# Recognition of a charged helical surface by a nanobody

A surface that mixes exposed aromatic rings with charged side chains poses a double problem: a binder must cover the rings while giving the nearby charges either partners or access to water. The site studied here, on a helix-hairpin-helix DNA-binding motif class 1 domain-containing protein from Gammaproteobacteria, placed a tryptophan and a phenylalanine among a glutamate and lysines on one helix. All structures and changes in binding described here were predicted by computation, and none was measured.

Target sequence: MAGTVKKRAKVKNTSSLETIEGVGPKRRQMLLKYMGGLQGLRNASVEEIAKVPGISQGLAEKIFWSLKH

Starting nanobody (VHH): QVQLVESGGGLVQPGGSLRLSCAASGFTFSDYPMTWVRQAPGKGPEWIAVIFRDGSTDRTDSTKGRFTISRDNAKNTLYLQMTSLKPEDTALYYCAKESSTRNGKDYRGPGTQVTVSS

Modelled complex:
């Protein structure tokens, strides 16, 4: 099977969420749903992110950090 | 009030090592993620590493694993262990207390200068 190794790129969209350990497609979809899209998620506090079903306080900190930086 | 004071910088030969310290006061140190950031002359700030409340860390790819962040919550102190230093690591290094809201205030110290030169 021929494959291409995809290098991780810095992007300002949902790719940032995909690179976070513990955030797969399902959690990404829940985050975007509950926060009203990527811009809503980028505006959210750690506490707000932690209220999304399936998102612990610790994971919320990591999500917030990744989107801030 | 939040205070952060860095130390441990200095002049070092290429290939050398340094350990930076950041003494924190005025807040519950163990409740916050902490970061190291550097700024080289004429350049914008570059984050280096973060340590979260649970002790897990992340770091920038640009230092190629040569720098390790750690914390001692009993001493209210953040550390950056730097190894295999190169001239391009020359910068002002400062620690920061990260806000938990997008527009919240981040606090930083005045920084400690690291100069790598033969």
């Amino acid at each position: 099977m021929a494959g291409t190794v995809k290098k991780r790129a810095k992007v300002k969209n949902t790719s940032s969420l995909e690179t976070i350990e513990g955030v797969g497609p399902k959690r990404r979809q829940m985050l975007l749903k509950y926060m009203g899209g990527l811009q809503g998620l980028r505006n959210a506090s750690v506490e707000e992110i932690a209220k999304v079903p399936g998102i612990s306080q610790g994971l919320a900190e990591k999500i917030f950090w990744s989107l801030k930086h | 009030q939040v205070q952060l004071v860095e130390s441990g910088g200095g002049l070092v030969q290429p290939g050398g090592s340094l350990r930076l310290s950041c003494a924190a006061s005025g807040f519950t140190f163990s409740d916050y993620p902490m970061t190291w950031v550097r700024q080289a002359p004429g350049k914008g700030p570059e984050w280096i590493a973060v340590i979260f409340r649970d002790g897990s860390t992340d770091r920038t790819d640009s230092t190629k694993g040569r720098f390790t962040i750690s914390r001692d919550n009993a001493k209210n102190t953040l550390y950056l262990q730097m190894t295999s230093l190169k001239p391009e690591d020359t910068a002002l290094y400062y620690c920061a207390k990260e806000s938990s809201t997008r527009n919240g205030k981040d606090y930083r110290g005045p920084g400690t200068q690291v100069t790598v030169s033969s």

Numbering is sequential along each chain and follows no antibody scheme. Residues belong to the nanobody unless labeled as the target's.

At the start, framework Trp47 and the CDR2 residues Val50 and Phe52 surrounded target Trp65. Nearby, Arg53 paired with target Glu61, and Asp54 with target Lys62. CDR3 extended from target Lys68 and His69 to target Asn43, Ser45 and Val46. Each variant was made from, and compared with, the best design so far, called the parent sequence.

## Target Lys68 and the aromatic patch

The first variant had tryptophan in place of Asp106, a CDR3 residue that formed a salt bridge with target Lys68. The predicted effect was negative. No reliable binding geometry emerged, but losing the charge pair was a plausible cause.

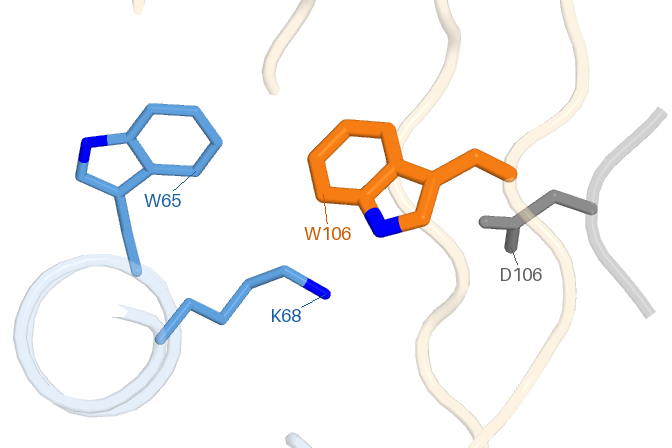
Tryptophan in place of Asp106 near target Trp65 and Lys68, with the old side chain gray, the new one orange and target residues blue. Only one of the repeated predictions is pictured each time, with dashes for its possible hydrogen bonds; only those that persist from model to model count as bonds in the text.

In CDR1, phenylalanine was put in place of Pro33, which only grazed target Glu61. The substitution was computed to be favorable, and this variant became the parent sequence. The ring lay against target Glu61, Phe64 and Trp65, while Arg53 gained contact with target Gln57 and Gly58. Phenylalanine probably covered nonpolar surface that proline could not reach.

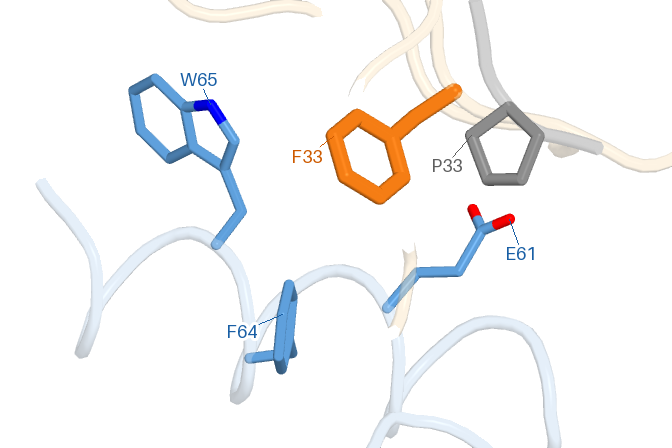
Phenylalanine in place of Pro33, with target Glu61, Phe64 and Trp65.

Tyrosine in place of Phe52 added a hydroxyl to a ring that rested on target Glu61, Lys62 and Trp65. The predicted effect was negative. The nanobody shifted: the ring left target Trp65, Arg53 left target Gly58, and Trp47 met target Arg8. The hydroxyl may have been hard to accommodate in the original orientation.

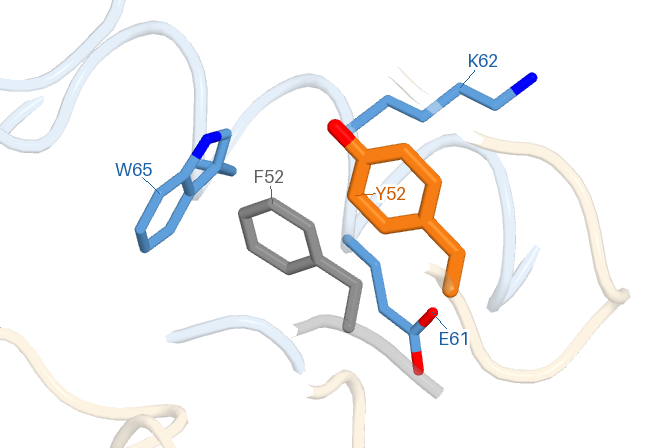
Tyrosine in place of Phe52, with target Glu61, Lys62 and Trp65.

The next variant combined valine in place of Phe52, glutamate in place of Ser99 and tryptophan in place of Ser100. In CDR3, Ser99 had brushed target Phe64 and Lys68, while Ser100 lay against target Val46 and shared a backbone hydrogen bond with it. The combination was computed to be strongly unfavorable. The complex was poorly defined, and no single substitution could be blamed.

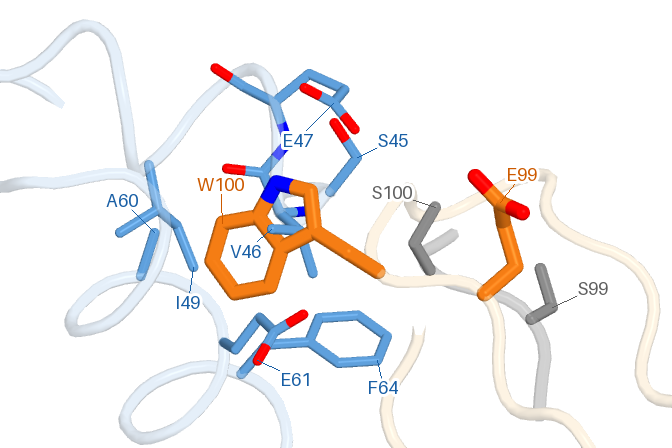
Tryptophan in place of Ser100 and glutamate in place of Ser99, overlaid on the parent's pose near target Val46, Glu61 and Phe64.

## In and around CDR1 and CDR2

Tyrosine was tried in place of Thr57, a CDR2 residue with no steady target contact. The predicted effect was neutral, and the parent sequence was kept. Tyrosine found no lasting partner either, which suggested that the position lay outside the interface.

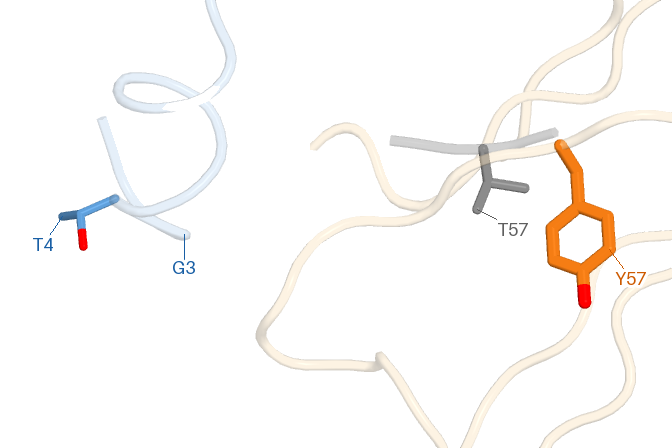
Tyrosine in place of Thr57, with target Gly3 and Thr4.

Glutamine in place of Val50 altered a side chain that sat against target Trp65. This was computed to be strongly unfavorable. The binding geometry became uncertain, perhaps because a longer, polar side chain suited the indole ring less well than compact valine did.

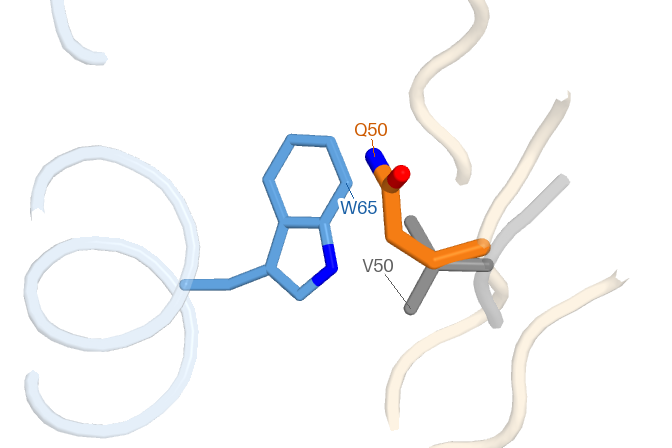
Glutamine in place of Val50, with target Trp65.

Leucine in place of Phe33 removed the ring that touched target Glu61, Phe64 and Trp65. A large negative effect was predicted, with no dependable model of the complex. Since leucine is also hydrophobic, the size or flat face of phenylalanine probably mattered.

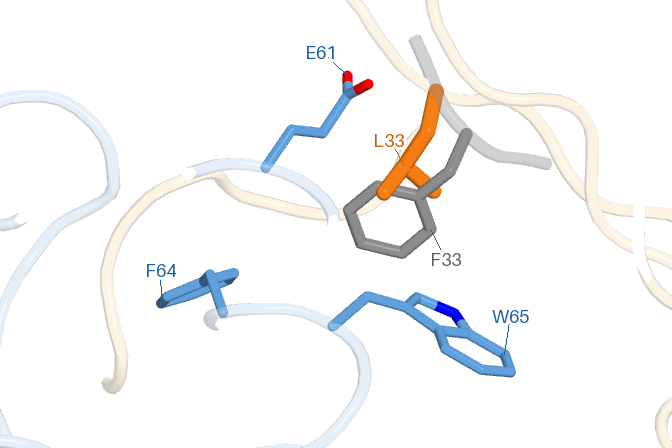
Leucine in place of Phe33, with target Glu61, Phe64 and Trp65.

## CDR3 and its neighbors across the site

Lysine was put in place of Ser100, the partner of target Val46. Predicted binding was essentially unchanged, and serine was retained. Lysine preserved both the packing and the backbone hydrogen bond, although Arg53 lost touch with target Gln57 and Gly58. The tolerance probably arose because a main-chain bond needs no particular side chain.

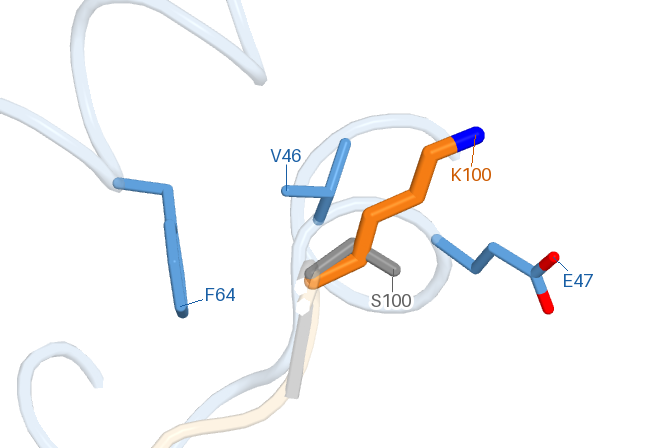
Lysine in place of Ser100, with target Val46, Glu47 and Phe64.

Another variant carried leucine in place of Val50, isoleucine in place of Arg102 and glutamate in place of Asp106. Val50 had contacted target Trp65, Arg102 had hydrogen-bonded to target Asn43, and Asp106 only skimmed target Lys68 in this parent. The predicted effect was strongly negative. No convincing complex remained, so crowding at position 50 and loss of the hydrogen bond were only possible explanations.

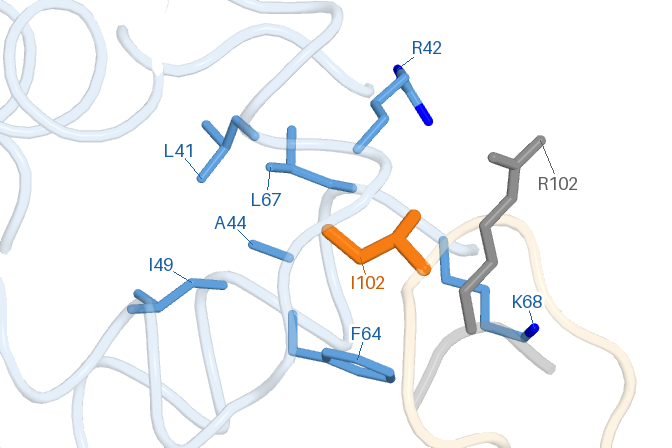
Isoleucine in place of Arg102, with target residues including Arg42, Phe64 and Lys68.

Phenylalanine in place of Ser99 enlarged a residue in marginal contact with target Phe64 and Lys68. It was computed to be highly unfavorable, and the nanobody could not be placed reliably. The slight original contacts did not explain this, though a bulky ring may have distorted CDR3.

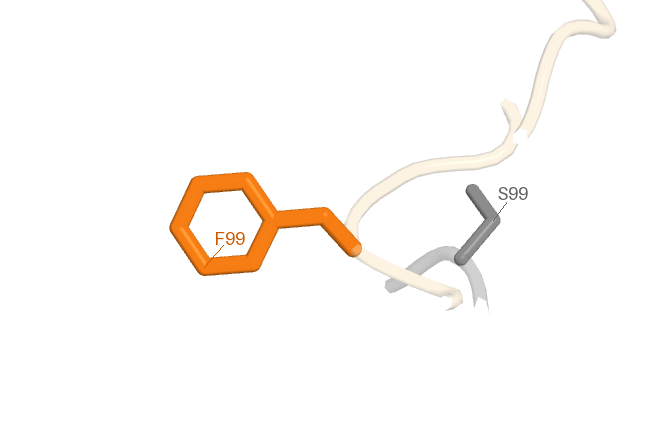
Phenylalanine in place of Ser99, with no target residue close enough to be drawn.

Methionine in place of Phe52 came together with proline in place of Thr57 and glutamate in place of Arg102. These changed a ring on the target helix, a residue without steady contact and the partner of target Asn43. The predicted effect was strongly negative, and the arrangement of the chains was unresolved. Ring loss, backbone restriction or charge reversal could each have contributed.

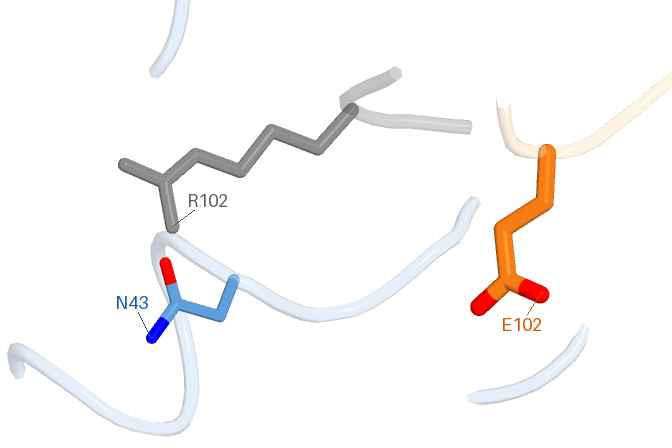
Glutamate in place of Arg102, overlaid on the parent's pose beside target Asn43.

## The loops facing the target helix

Asparagine in place of Phe52 was combined with glycine in place of Asp58 and aspartate in place of Ser100. Phe52 had covered part of the helix, Asp58 had lightly touched target Lys6 and Trp65, and Ser100 had bonded to target Val46. The set was computed to be strongly unfavorable. It gave no trustworthy geometry, and lost aromatic packing was one of several possible causes.

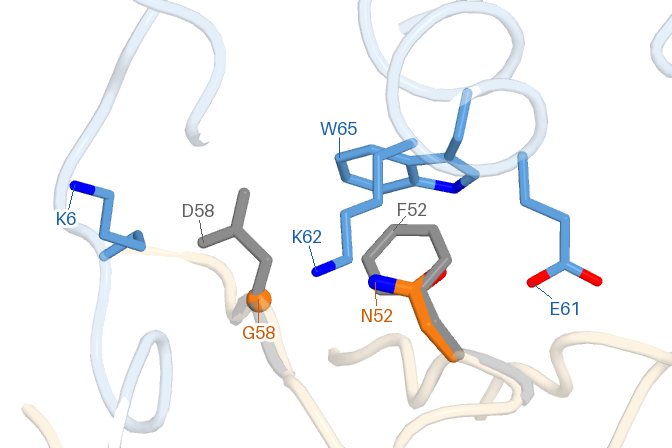
Asparagine in place of Phe52 and glycine in place of Asp58, overlaid on the parent's pose with target Lys6, Glu61, Lys62 and Trp65.

The next variant had serine in place of Phe33, proline in place of Arg53 and glutamate in place of Arg59. The first two residues had converged on target Glu61, whereas Arg59 scarcely reached target Val5. A large negative effect was predicted. The complex lost definition, plausibly because an aromatic contact and a salt bridge disappeared together.

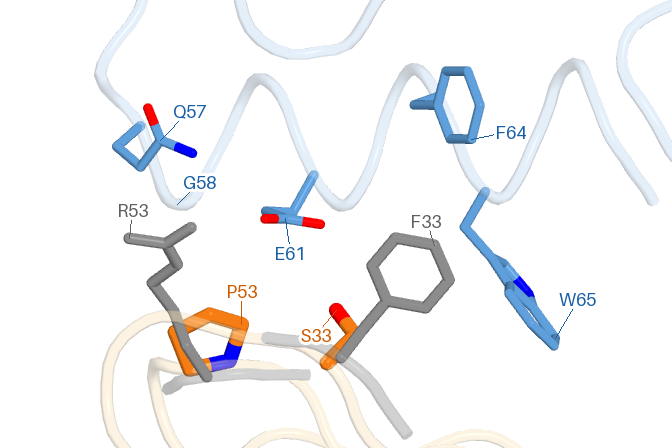
Proline in place of Arg53 and serine in place of Phe33, with target Gln57, Gly58, Glu61, Phe64 and Trp65.

Phenylalanine in place of Val50 was accompanied by tyrosine in place of Asp58 and glutamine in place of Asp106. Of the old residues, only Val50 had made close contact, with target Trp65. This variant was computed to be highly unfavorable and had no clear binding mode. Two added rings may have crowded the tryptophan, although the substitutions were not separated.

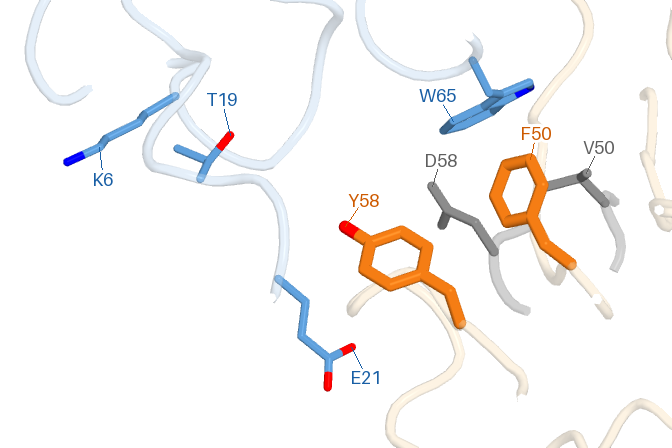
Phenylalanine in place of Val50 and tyrosine in place of Asp58, with target Lys6, Thr19, Glu21 and Trp65.

Tryptophan was tried in place of Arg53, which lay along target Gln57, Gly58 and Glu61 and held the glutamate through a salt bridge and a backbone hydrogen bond. The predicted effect was strongly negative. Tryptophan touched only target Gly58, so its bulk apparently could not compensate for the lost polar interactions.

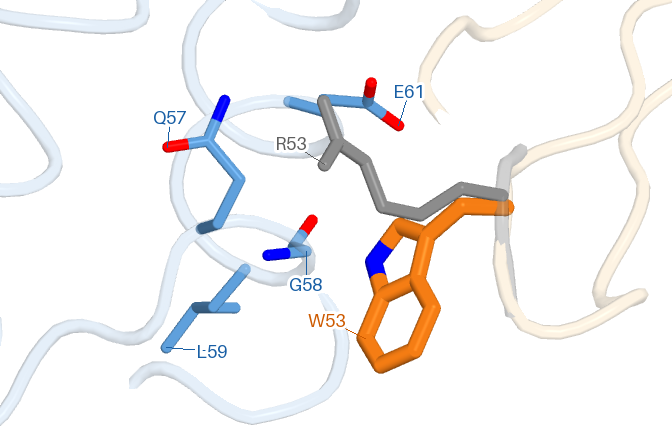
Tryptophan in place of Arg53, with target Gln57, Gly58, Leu59 and Glu61.

## The surface spanning target Ser45, Val46 and Glu61

One variant brought together lysine in place of Asp31, tyrosine in place of Thr57 and tyrosine in place of Ser100. Asp31 in CDR1 had grazed target Glu61, Thr57 had no steady partner, and Ser100 had engaged target Val46. The predicted effect was strongly positive, and all three entered the parent sequence.

Tyr100 kept the interactions with target Val46 and added packing and a hydrogen bond to target Glu61. Lys31 still only brushed that glutamate, and Tyr57 remained without a partner. The contacts pointed to Tyr100, but a more positive charge at position 31 might also have helped, and this variant could not divide the credit.

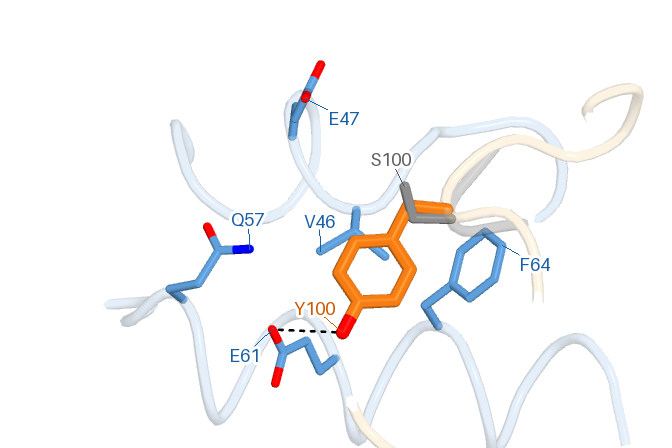
Tyrosine in place of Ser100, with target Val46, Glu47, Gln57, Glu61 and Phe64.

Isoleucine was then put in place of Phe52, which now rested on target Lys62 and Trp65. The substitution was computed to be strongly unfavorable, leaving no reliable geometry. A branched aliphatic group probably could not reproduce the packing of a flat ring.

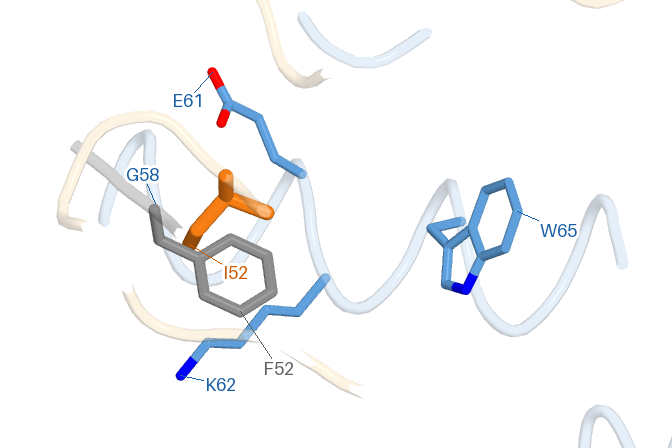
Isoleucine in place of Phe52, with target Gly58, Glu61, Lys62 and Trp65.

Asparagine in place of Tyr100 shortened the residue that bridged target Val46 and Glu61. The predicted effect was large and negative. Asparagine kept the interactions with the valine but lost the glutamate, and the nanobody shifted so that Phe52 and Arg53 gained contacts with that glutamate. This suggested that the reach of tyrosine contributed something beyond the backbone bond.

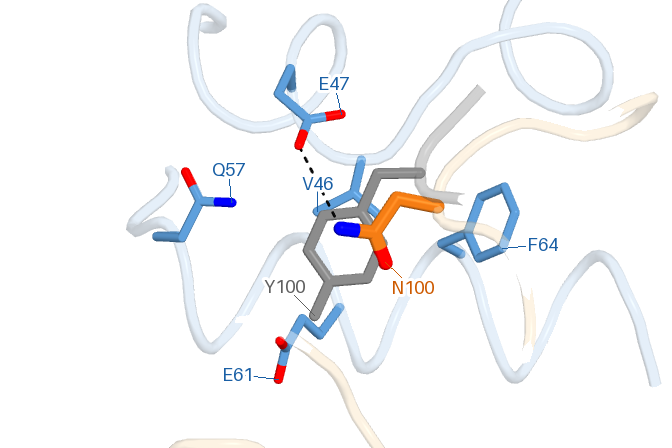
Asparagine in place of Tyr100, with target Val46, Glu47, Gln57, Glu61 and Phe64.

Leucine in place of Thr101 changed the CDR3 residue that leaned on target Ser45. It was computed to be strongly unfavorable, and its contacts could not be established. A small, polar, branched residue may have better suited the serine or the shape of the loop.

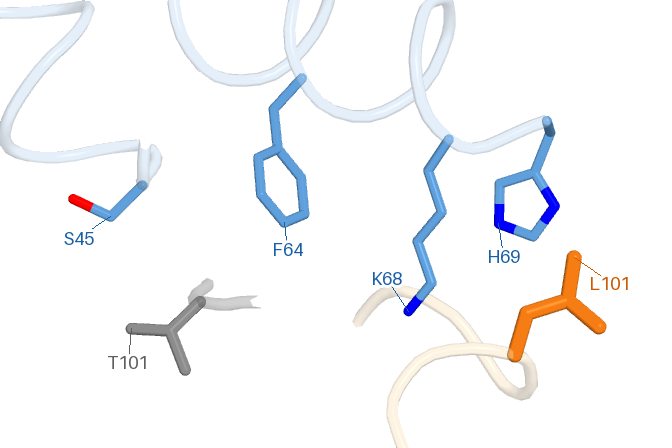
Leucine in place of Thr101, overlaid on the parent's pose with target Ser45, Phe64, Lys68 and His69.

## The interface as a whole

The best design carried lysine in place of Asp31, phenylalanine in place of Pro33, and tyrosine in place of both Thr57 and Ser100. Its predicted binding was far better than that of the starting nanobody, and its interface was modelled with confidence.

Final nanobody: QVQLVESGGGLVQPGGSLRLSCAASGFTFSKYFMTWVRQAPGKGPEWIAVIFRDGSYDRTDSTKGRFTISRDNAKNTLYLQMTSLKPEDTALYYCAKESYTRNGKDYRGPGTQVTVSS

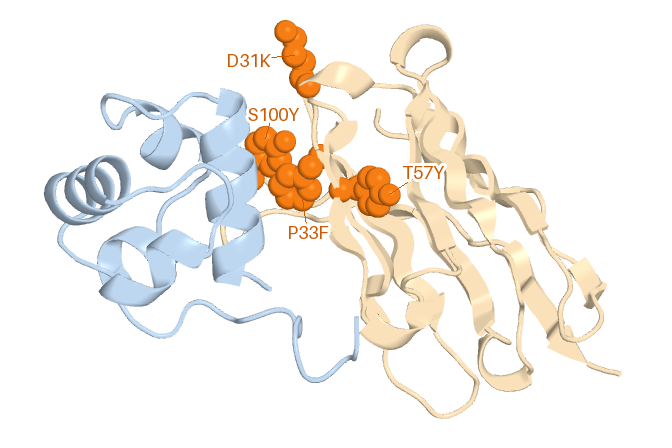
The final complex, with the target pale blue, the nanobody pale orange and side chains that differ from the start shown as orange spheres.

The predictions favored a nonpolar cover for target Trp65, made of phenylalanines at positions 33 and 52 and a compact valine at 50. They also favored meeting target Glu61 with both arginine at 53 and tyrosine at 100, whose backbone bonded to target Val46. Complementary charges completed the modelled interface, with Asp54 opposite target Lys62 and both Glu98 and Asp106 opposite target Lys68, although Asp54 and Glu98 were never varied. Thr101 and Arg102 extended the contact to target Ser45 and Asn43, while position 57 accepted either threonine or tyrosine.

The single substitutions argued against aliphatic replacements for the two phenylalanines, a hydroxyl on the ring at 52, a longer polar residue at 50, loss of the arginine at 53 or the tyrosine at 100, and larger hydrophobic groups at 99, 101 or 106. In these predictions, an added ring was favored where it reached more target surface while leaving the existing polar pairs intact.